# Reading a nanobody interface with a DUF2726 protein

The target is a DUF2726 domain-containing protein from Morganellaceae, and the binder is a nanobody.

Target sequence: MSYLKQQFLTEEESKLLVILQENVKGNYHVFCKVRLSEFLYSSQKMGSSEFFNEFEIVNTITLPFAIYDTLENHLVAVVSFKKTIEKANLLENQDIKVIHLTMLKDALTNSELSNVYSDSF

Starting nanobody: QVQLVESGGGMVQPGGSLRLSCAASGFSISNSLRHWVRRAPGKGPEWVSTILIRLDDTYYADSVKGRFTISRDNAKNTLYLQMNSLKPEDTALYYCAKKGWDPDRPGGKKVYWGQGTQVTVSS

Structure prediction before any mutation:
């Protein structure tokens, strides 16, 4: 078997990561491209077909940028860039904020980010 | 200790130009975001421009895009704002800013400002 390297982040994704990491509260850390299954678990009976179907759903969804509180150990928010997150209501139902950006400048000015950012200008 | 000192402000006629400087000490500007923010008379802070120093990438508020240019000199540890085609609505106190760790709050961050430099655009 042989494998080839691939680029993990696009140039714009790398810039967004730098902007987010500079601005988030000090106990918050930004993780890229983490599966939704790391944060959500099926409430169905273990081993049932419903359980496996719900697991497959959350295991196929990738969170582009996850803002995590490493002191309190919970997911605070998710940020998507250009492409929206499929089934974002699954996060919103858990009181996890979902923020969609279309331009890098919006990460500097977007009021929805104020709750996860340290003091504004 | 972190210090930011703005300079280069002054009085200029509409259509004129100024170059603002922000001398930094107590930290290196080479590794983080840097900002220009302005406060017009009777108004709150307004974001003007940001530079991602390591990537040399720049962002501007719509009101200044095409007229203002943010830049830096890492050897002098200095941030610049070149302001061209100045308008009366550009009249404000201009600050450079950075976010950094708050020494009084473990895990906390705060915004560091200078004293500001006044820009006045009038006939």
């Amino acid at each position: 078997m042989s494998y080839l390297k691939q680029q993990f982040l696009t140039e714009e994704e790398s810039k967004l990561l730098v902007i987010l990491q500079e601005n988030v509260k000090g106990n918050y850390h930004v993780f890229c491209k983490v599966r939704l299954s790391e944060f959500l678990y099926s409430s169905q009976k273990m081993g049932s077909s419903e359980f496996f179907n719900e697991f497959e759903i959350v295991n196929t969804i990738t969170l582009p940028f996850a803002i995590y509180d490493t002191l309190e150990n919970h997911l605070v928010a998710v940020v998507s860039f250009k492409k929206t997150i499929e089934k974002a209501n699954l996060l919103e139902n858990q009181d996890i904020k979902v923020i969609h950006l279309t331009m890098l400048k919006d990460a500097l000015t977007n009021s929805e980010l104020s709750n996860v950012y340290s003091d504004s200008f | 200790q972190v210090q930011l000192v703005e300079s280069g402000g002054g009085m200029v006629q509409p259509g004129g130009s100024l170059r603002l400087s922000c001398a930094a000490s107590g930290f290196s500007i080479s590794n983080s975001l840097r900002h220009w923010v302005r406060r017009a008379p009777g108004k709150g802070p307004e974001w003007v421009s940001t530079i991602l120093i390591r990537l040399d990438d720049t962002y501007y508020a719509d009101s200044v895009k095409g007229r203002f240019t943010i830049s830096r000199d890492n050897a002098k540890n200095t941030l610049y704002l070149q302001m061209n085609s100045l308008k009366p609505e550009d009249t404000a106190l201009y600050y450079c800013a950075k976010k950094g760790w708050d020494p009084d709050r473990p895990g906390g961050k705060k915004v560091y400002w200078g004293q500001g430099t006044q820009v006045t655009v009038s006939s």

The site on the target combines helical residues from Ser14 to Asn23 and from Leu104 to Thr109 with a loop around Gly26 and the tail from Tyr117 to Phe121. Numbering runs sequentially along each chain and follows no antibody scheme. Every structure and outcome here comes from computation, and none has been measured. Each mutant is made from the current lead, initially the starting nanobody, and compared with it.

## 1. Positions 33 and 57

Q: In the binder, Leu33 of CDR1 rests against target Ile19 and Glu22, while Asp57 of CDR2 forms a salt bridge with target Lys15. What happens on changing leucine 33 to histidine and aspartate 57 to glutamate?

A: Predicted binding is much weaker, and no reliable complex emerges. A polar ring may suit Ile19 poorly, but this mutant cannot separate the two replacements.

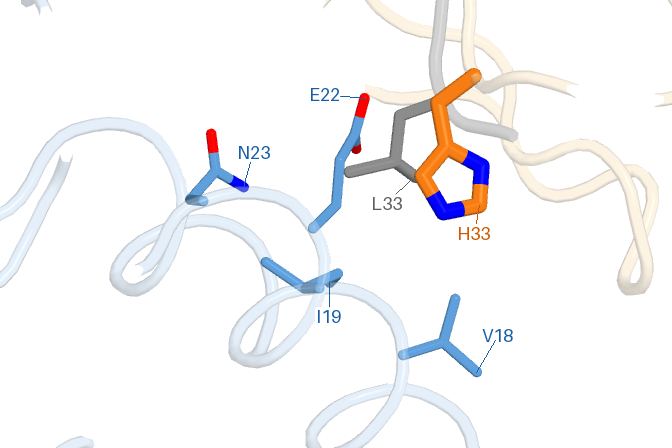
Leucine 33 to histidine, with the old side chain gray, the new one orange, and target Val18, Ile19, Glu22 and Asn23 blue. Each close-up shows one of several predicted models, with close polar atoms joined by dashes; some don't hold up in repeat predictions, and the text doesn't count them.

## 2. Position 35

Q: His35 in CDR1 lies against the target's terminal Phe121. How does histidine 35 to leucine fare?

A: It is expected to reduce affinity greatly. The binding arrangement becomes uncertain, so we can only infer that histidine's flat shape or polarity supplies something that leucine lacks.

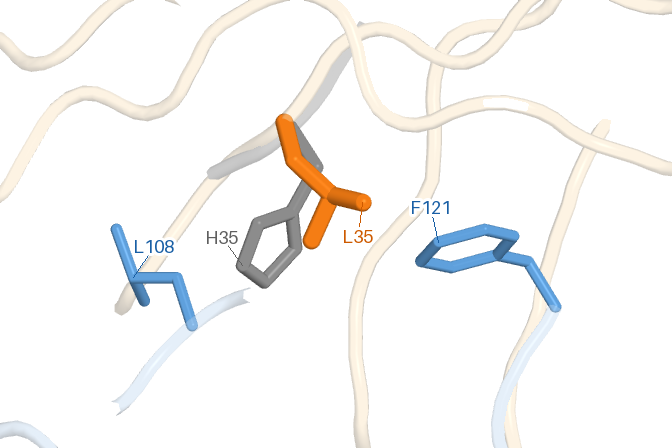
Histidine 35 to leucine, with target Leu108 and Phe121.

## 3. Positions 107 and 109

Q: In CDR3, Gly107 makes backbone hydrogen bonds with target Gly26 and Asn27. Binder Lys109 hydrogen-bonds to the backbone of target Gln21, Glu22 and Val24, and touches Gly26 and Ser118. What follows from glycine 107 to histidine plus lysine 109 to valine?

A: The pair gives far weaker predicted binding, with no dependable placement on the target. Valine's side chain cannot donate lysine's hydrogen bonds, a plausible cause, though the histidine may also contribute.

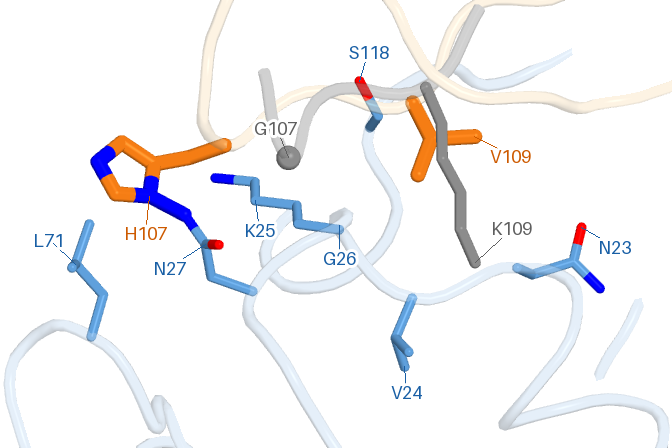
Lysine 109 to valine and glycine 107 to histidine, near target Val24, Gly26, Asn27 and Ser118.

## 4. Position 111

Q: Val111 in CDR3 sits against target Asp119 and Phe121. What does valine 111 to threonine do?

A: Predicted binding is about the same, and the lead keeps valine. Threonine hydrogen-bonds to Asp119 but gives up the contact with Phe121, so the polar gain may simply offset the nonpolar loss.

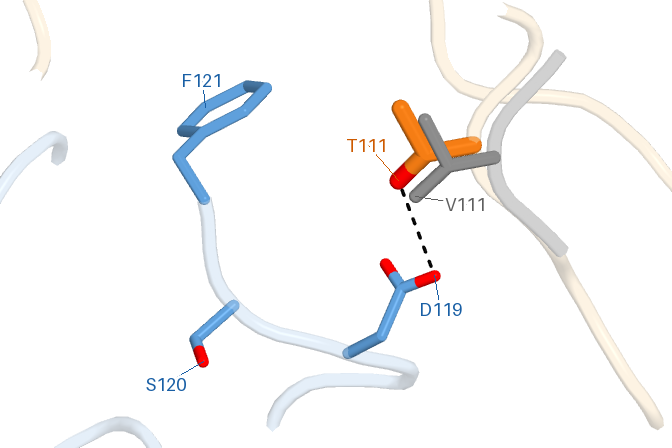
Valine 111 to threonine, beside target Asp119, Ser120 and Phe121.

## 5. Positions 99 and 110

Q: Lys99 in CDR3 hydrogen-bonds to target Asn23 and the backbone of Asp119, which binder Lys110 only grazes. What if we change lysine 99 to threonine and lysine 110 to arginine?

A: Expected affinity drops sharply, and the model offers no trustworthy complex. Threonine is probably too short to link the target's helix and tail as lysine does, although the arginine's effect is not isolated.

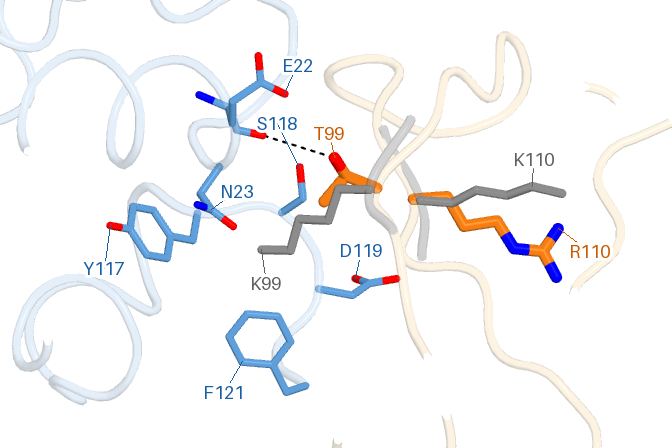
Lysine 99 to threonine and lysine 110 to arginine, with target Asn23, Ser118 and Asp119.

## 6. Position 99

Q: Binder Lys99 offers an ammonium group to target Asn23 and the Asp119 backbone. What is the effect of lysine 99 to glutamate alone?

A: This single replacement makes predicted binding much weaker. New contacts cannot be assigned, but glutamate cannot donate the same hydrogen bonds, and its charge probably sits badly near target Glu22 and Asp119.

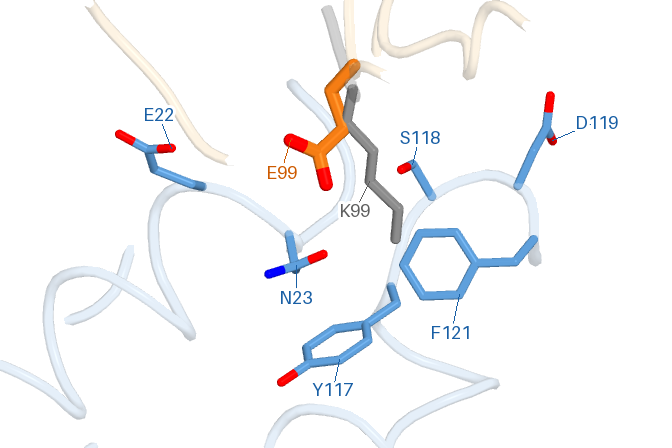
Lysine 99 to glutamate, among target Glu22, Asn23, Ser118 and Asp119.

## 7. Positions 108 and 111

Q: In CDR3, Gly108 has no lasting contact with the target, while Val111 meets target Asp119 and Phe121. How do glycine 108 to lysine and valine 111 to isoleucine fare together?

A: They are expected to enhance affinity, and this mutant becomes the current lead. Ile111 keeps both contacts and adds target Ser120, while Lys108 finds no steady partner. Isoleucine's extra carbon may fill the space along the tail better, but an indirect contribution from the lysine remains possible.

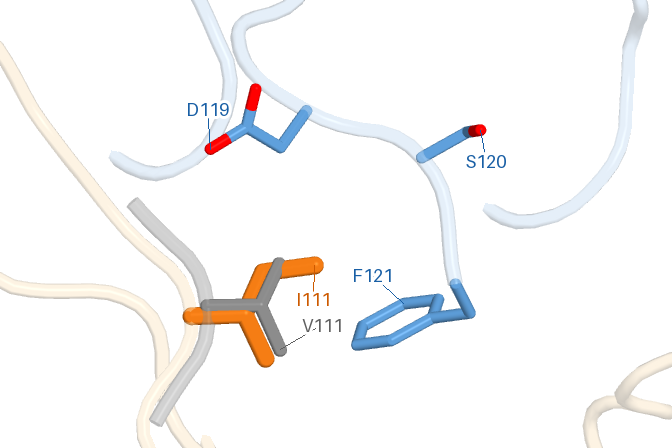
Valine 111 to isoleucine, beside target Asp119, Ser120 and Phe121.

## 8. Positions 52 and 110

Q: Leu52 in CDR2 leans on target Lys15 and Ile19, and Lys110 in CDR3 brushes target Asp119. What comes of leucine 52 to tryptophan with lysine 110 to asparagine?

A: Predicted binding is far weaker, with no settled arrangement of the chains. The bulky indole may crowd the target helix, though losing a positive charge near Asp119 could matter too.

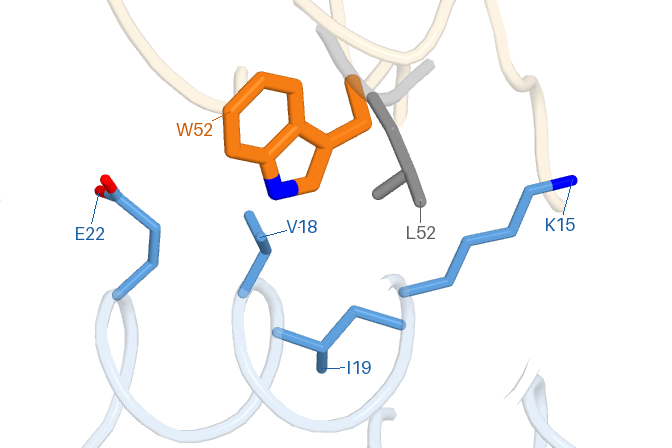
Leucine 52 to tryptophan, with target Lys15, Val18, Ile19 and Glu22.

## 9. Positions 50 and 99

Q: Thr50 in CDR2 touches target Leu108. Binder Lys99 now hydrogen-bonds to target Asn23 and the backbone of Ser118 and Asp119. What about threonine 50 to alanine with lysine 99 to glutamate?

A: The combination is expected to reduce affinity greatly and yields no credible complex. Glutamate 99 does similar damage alone in mutant 6, so we learn little about the alanine.

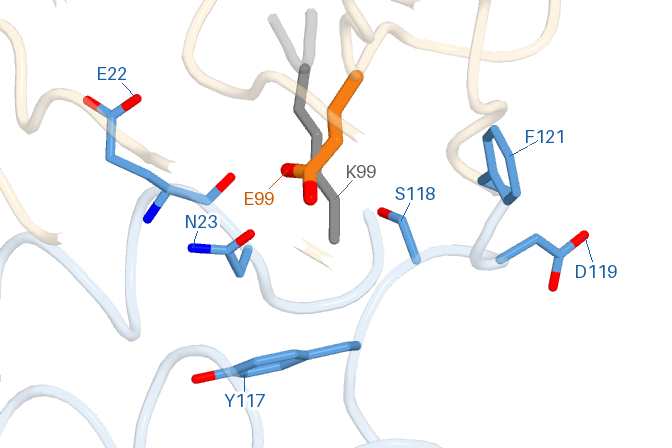
Lysine 99 to glutamate, near target Asn23, Ser118 and Asp119.

## 10. Positions 54 and 57

Q: In CDR2, Arg54 only skims target Glu11, while Asp57 pairs with target Lys15. What results from arginine 54 to serine and aspartate 57 to glutamate?

A: Predicted binding is stronger, and both replacements enter the current lead. Glu57 keeps the salt bridge, and Ser54 has no persistent target contact. Target Ile19 now meets binder Tyr59 in place of Leu52, suggesting that CDR2 settles differently. Since Glu57 is tolerated here, His33 becomes the likelier cause of the loss in mutant 1.

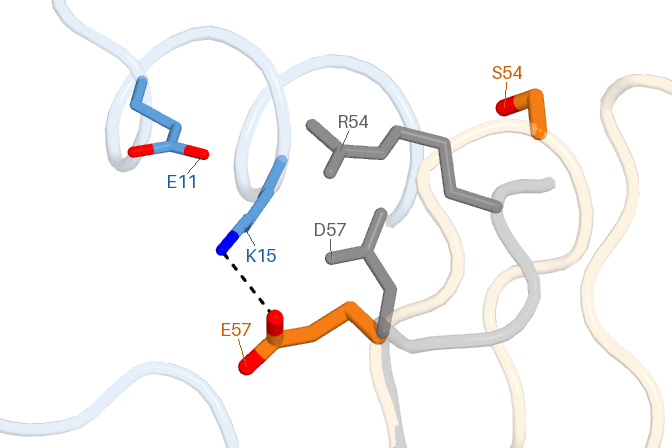
Aspartate 57 to glutamate and arginine 54 to serine, with target Glu11 and Lys15.

## 11. Position 109

Q: Lys109 in CDR3 still hydrogen-bonds to the backbone of target Gln21, Glu22 and Val24 and lies against Gly26. What does lysine 109 to serine do?

A: A large loss of affinity is predicted, and the nanobody cannot be placed reliably. Backbone carbonyls at the end of a helix suit a positive hydrogen-bond donor, and serine probably lacks the necessary reach and charge. The same reasoning fits valine in mutant 3.

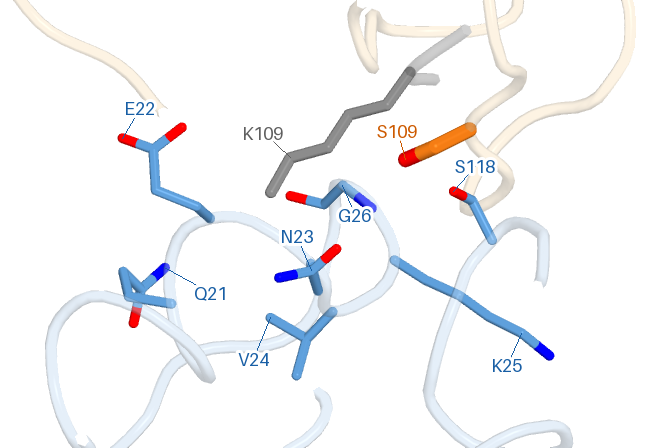
Lysine 109 to serine, with target Gln21, Glu22, Val24 and Gly26.

## 12. Position 57

Q: Glu57 in CDR2 holds a salt bridge to target Lys15. With binder Ser54 in place, what happens on changing glutamate 57 to aspartate?

A: The replacement is expected to enhance affinity, making this mutant the current lead. The salt bridge persists, and binder Leu55 gains contact with target Ser14, perhaps because the shorter acid lets the loop sit closer. Only Ser54 distinguishes this design from mutant 7, so that replacement earns the credit for the gain between them, although its own contacts do not explain why.

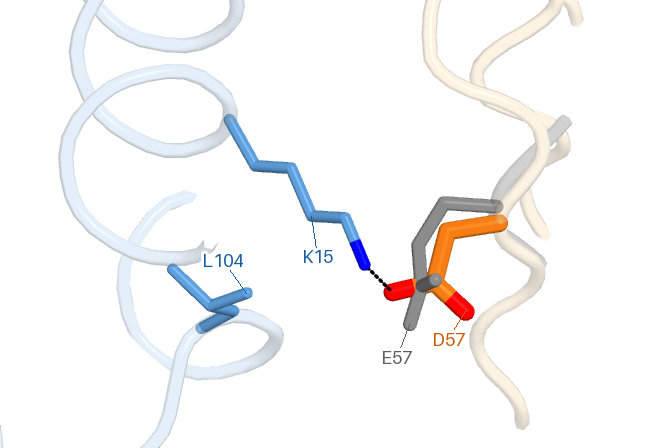
Glutamate 57 to aspartate, with target Lys15 and Leu104.

## 13. Position 103

Q: Pro103 in CDR3 makes no consistent contact with the target. How does proline 103 to aspartate fare?

A: Expected affinity is essentially unchanged, and proline stays. Aspartate also finds no regular partner, which may explain why such different chemistry matters so little.

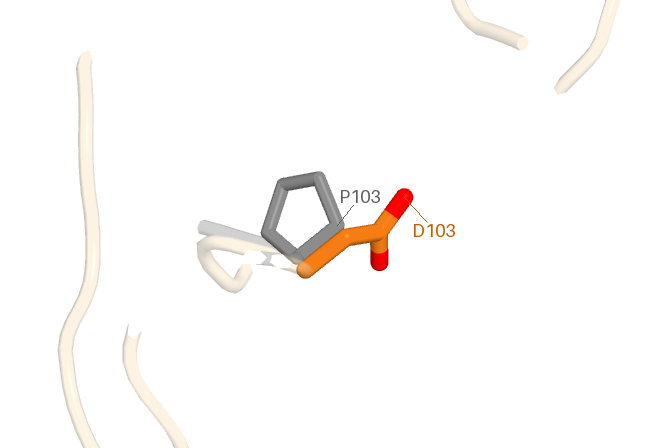
Proline 103 to aspartate, with no target residue near enough to draw.

## 14. Positions 59 and 111

Q: Tyr59 in CDR2 contacts target Ile19, Leu104, Lys105 and Leu108, while Ile111 in CDR3 lines target Asp119, Ser120 and Phe121. What follows from tyrosine 59 to alanine and isoleucine 111 to histidine?

A: Much weaker binding is predicted, without a convincing complex. Alanine removes a ring that spans two helices, and histidine may fit the tail poorly. Either or both could be responsible.

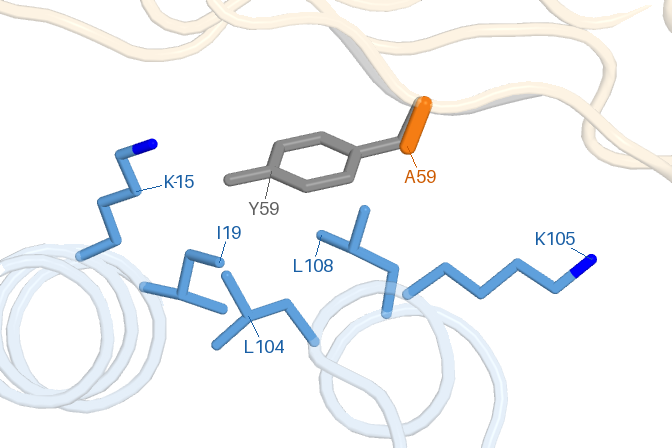
Tyrosine 59 to alanine, laid onto the earlier design's pose, with target Ile19, Leu104, Lys105 and Leu108.

## 15. Position 107

Q: In the current lead, Gly107 of CDR3 makes only glancing contact with target Gly26 and Asn27. What is the effect of glycine 107 to asparagine?

A: Predicted binding holds about level, and the lead retains glycine. Asparagine touches the same residues just as lightly. Glycine thus seems dispensable here, which supports, without proving, that the loss in mutant 3 comes from position 109.

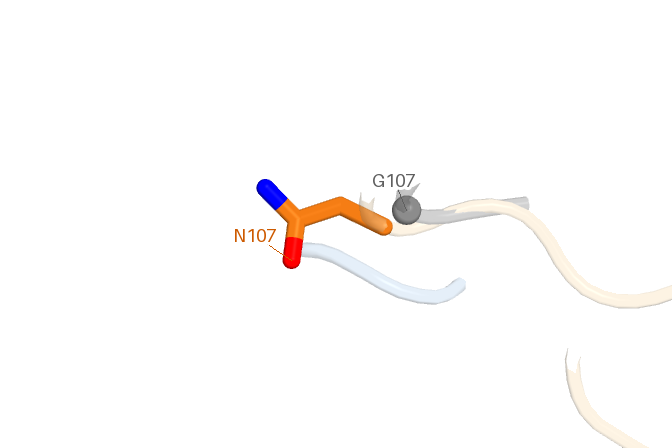
Glycine 107 to asparagine, with no target residue close enough to be shown.

## 16. Positions 31 and 32

Q: In CDR1, Asn31 rests on target Glu22, and Ser32 makes a backbone hydrogen bond to it. What happens with asparagine 31 to aspartate and serine 32 to asparagine?

A: There is no clear change in predicted binding, and neither replacement is kept. Asn32 preserves the hydrogen bond and adds contact with target Val18, while Asp31 puts a negative charge near the acidic Glu22. These effects may cancel, or both may be small.

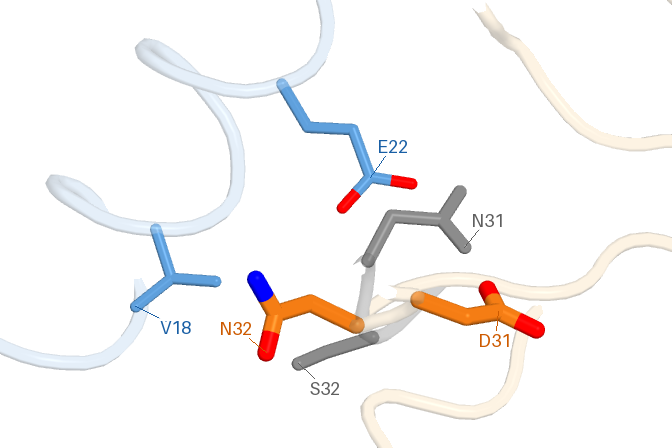
Serine 32 to asparagine and asparagine 31 to aspartate, with target Val18 and Glu22.

## The resulting design

Mutant 12 is the best overall, with far stronger predicted binding than the start. It carries arginine 54 to serine, glycine 108 to lysine and valine 111 to isoleucine.

Final sequence: QVQLVESGGGMVQPGGSLRLSCAASGFSISNSLRHWVRRAPGKGPEWVSTILISLDDTYYADSVKGRFTISRDNAKNTLYLQMNSLKPEDTALYYCAKKGWDPDRPGKKKIYWGQGTQVTVSS

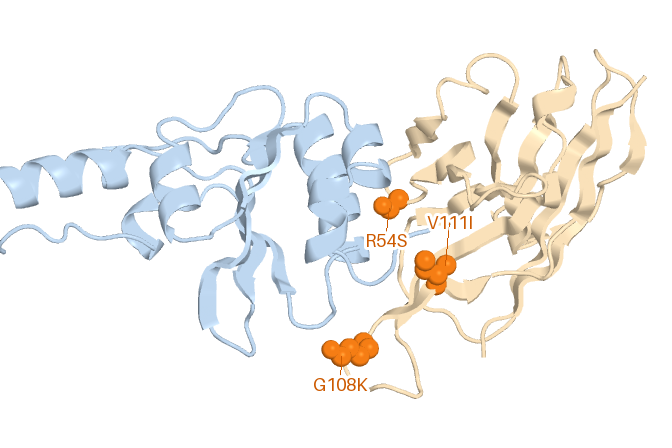
The whole final complex, with the target pale blue, the binder pale orange and side chains that differ from the start as orange spheres.

## What this target wants from a binder

The predictions favor long, positive hydrogen-bond donors at binder positions 99 and 109. One lysine links target Asn23 to the tail, and the other meets the backbone at the helix end. Single replacements support both, as well as binder His35 against target Phe121. Binder Val37, Pro45, Ala97, Ile111 and Trp113 also surround that ring, and a branched nonpolar side chain appears to suit position 111.

Along the target helices, the predictions favor binder Asp57 over glutamate opposite target Lys15, and serine over arginine at binder position 54. Leucines at 33 and 52 and an aromatic ring at 59 look worth keeping, though that evidence comes from paired replacements. Framework Trp47, against target Leu108 and Thr109, and framework Asp62, paired with target Lys105, make modelled contacts that remain untested.

Binder positions 31, 32, 103 and 107 tolerate the replacements tried. The predictions argue against an acid at 99, short side chains at 109 and leucine at 35. Less certainly, they also disfavor shortening 99, adding bulk at 52, removing the ring at 59 and placing histidine at 33 or 111.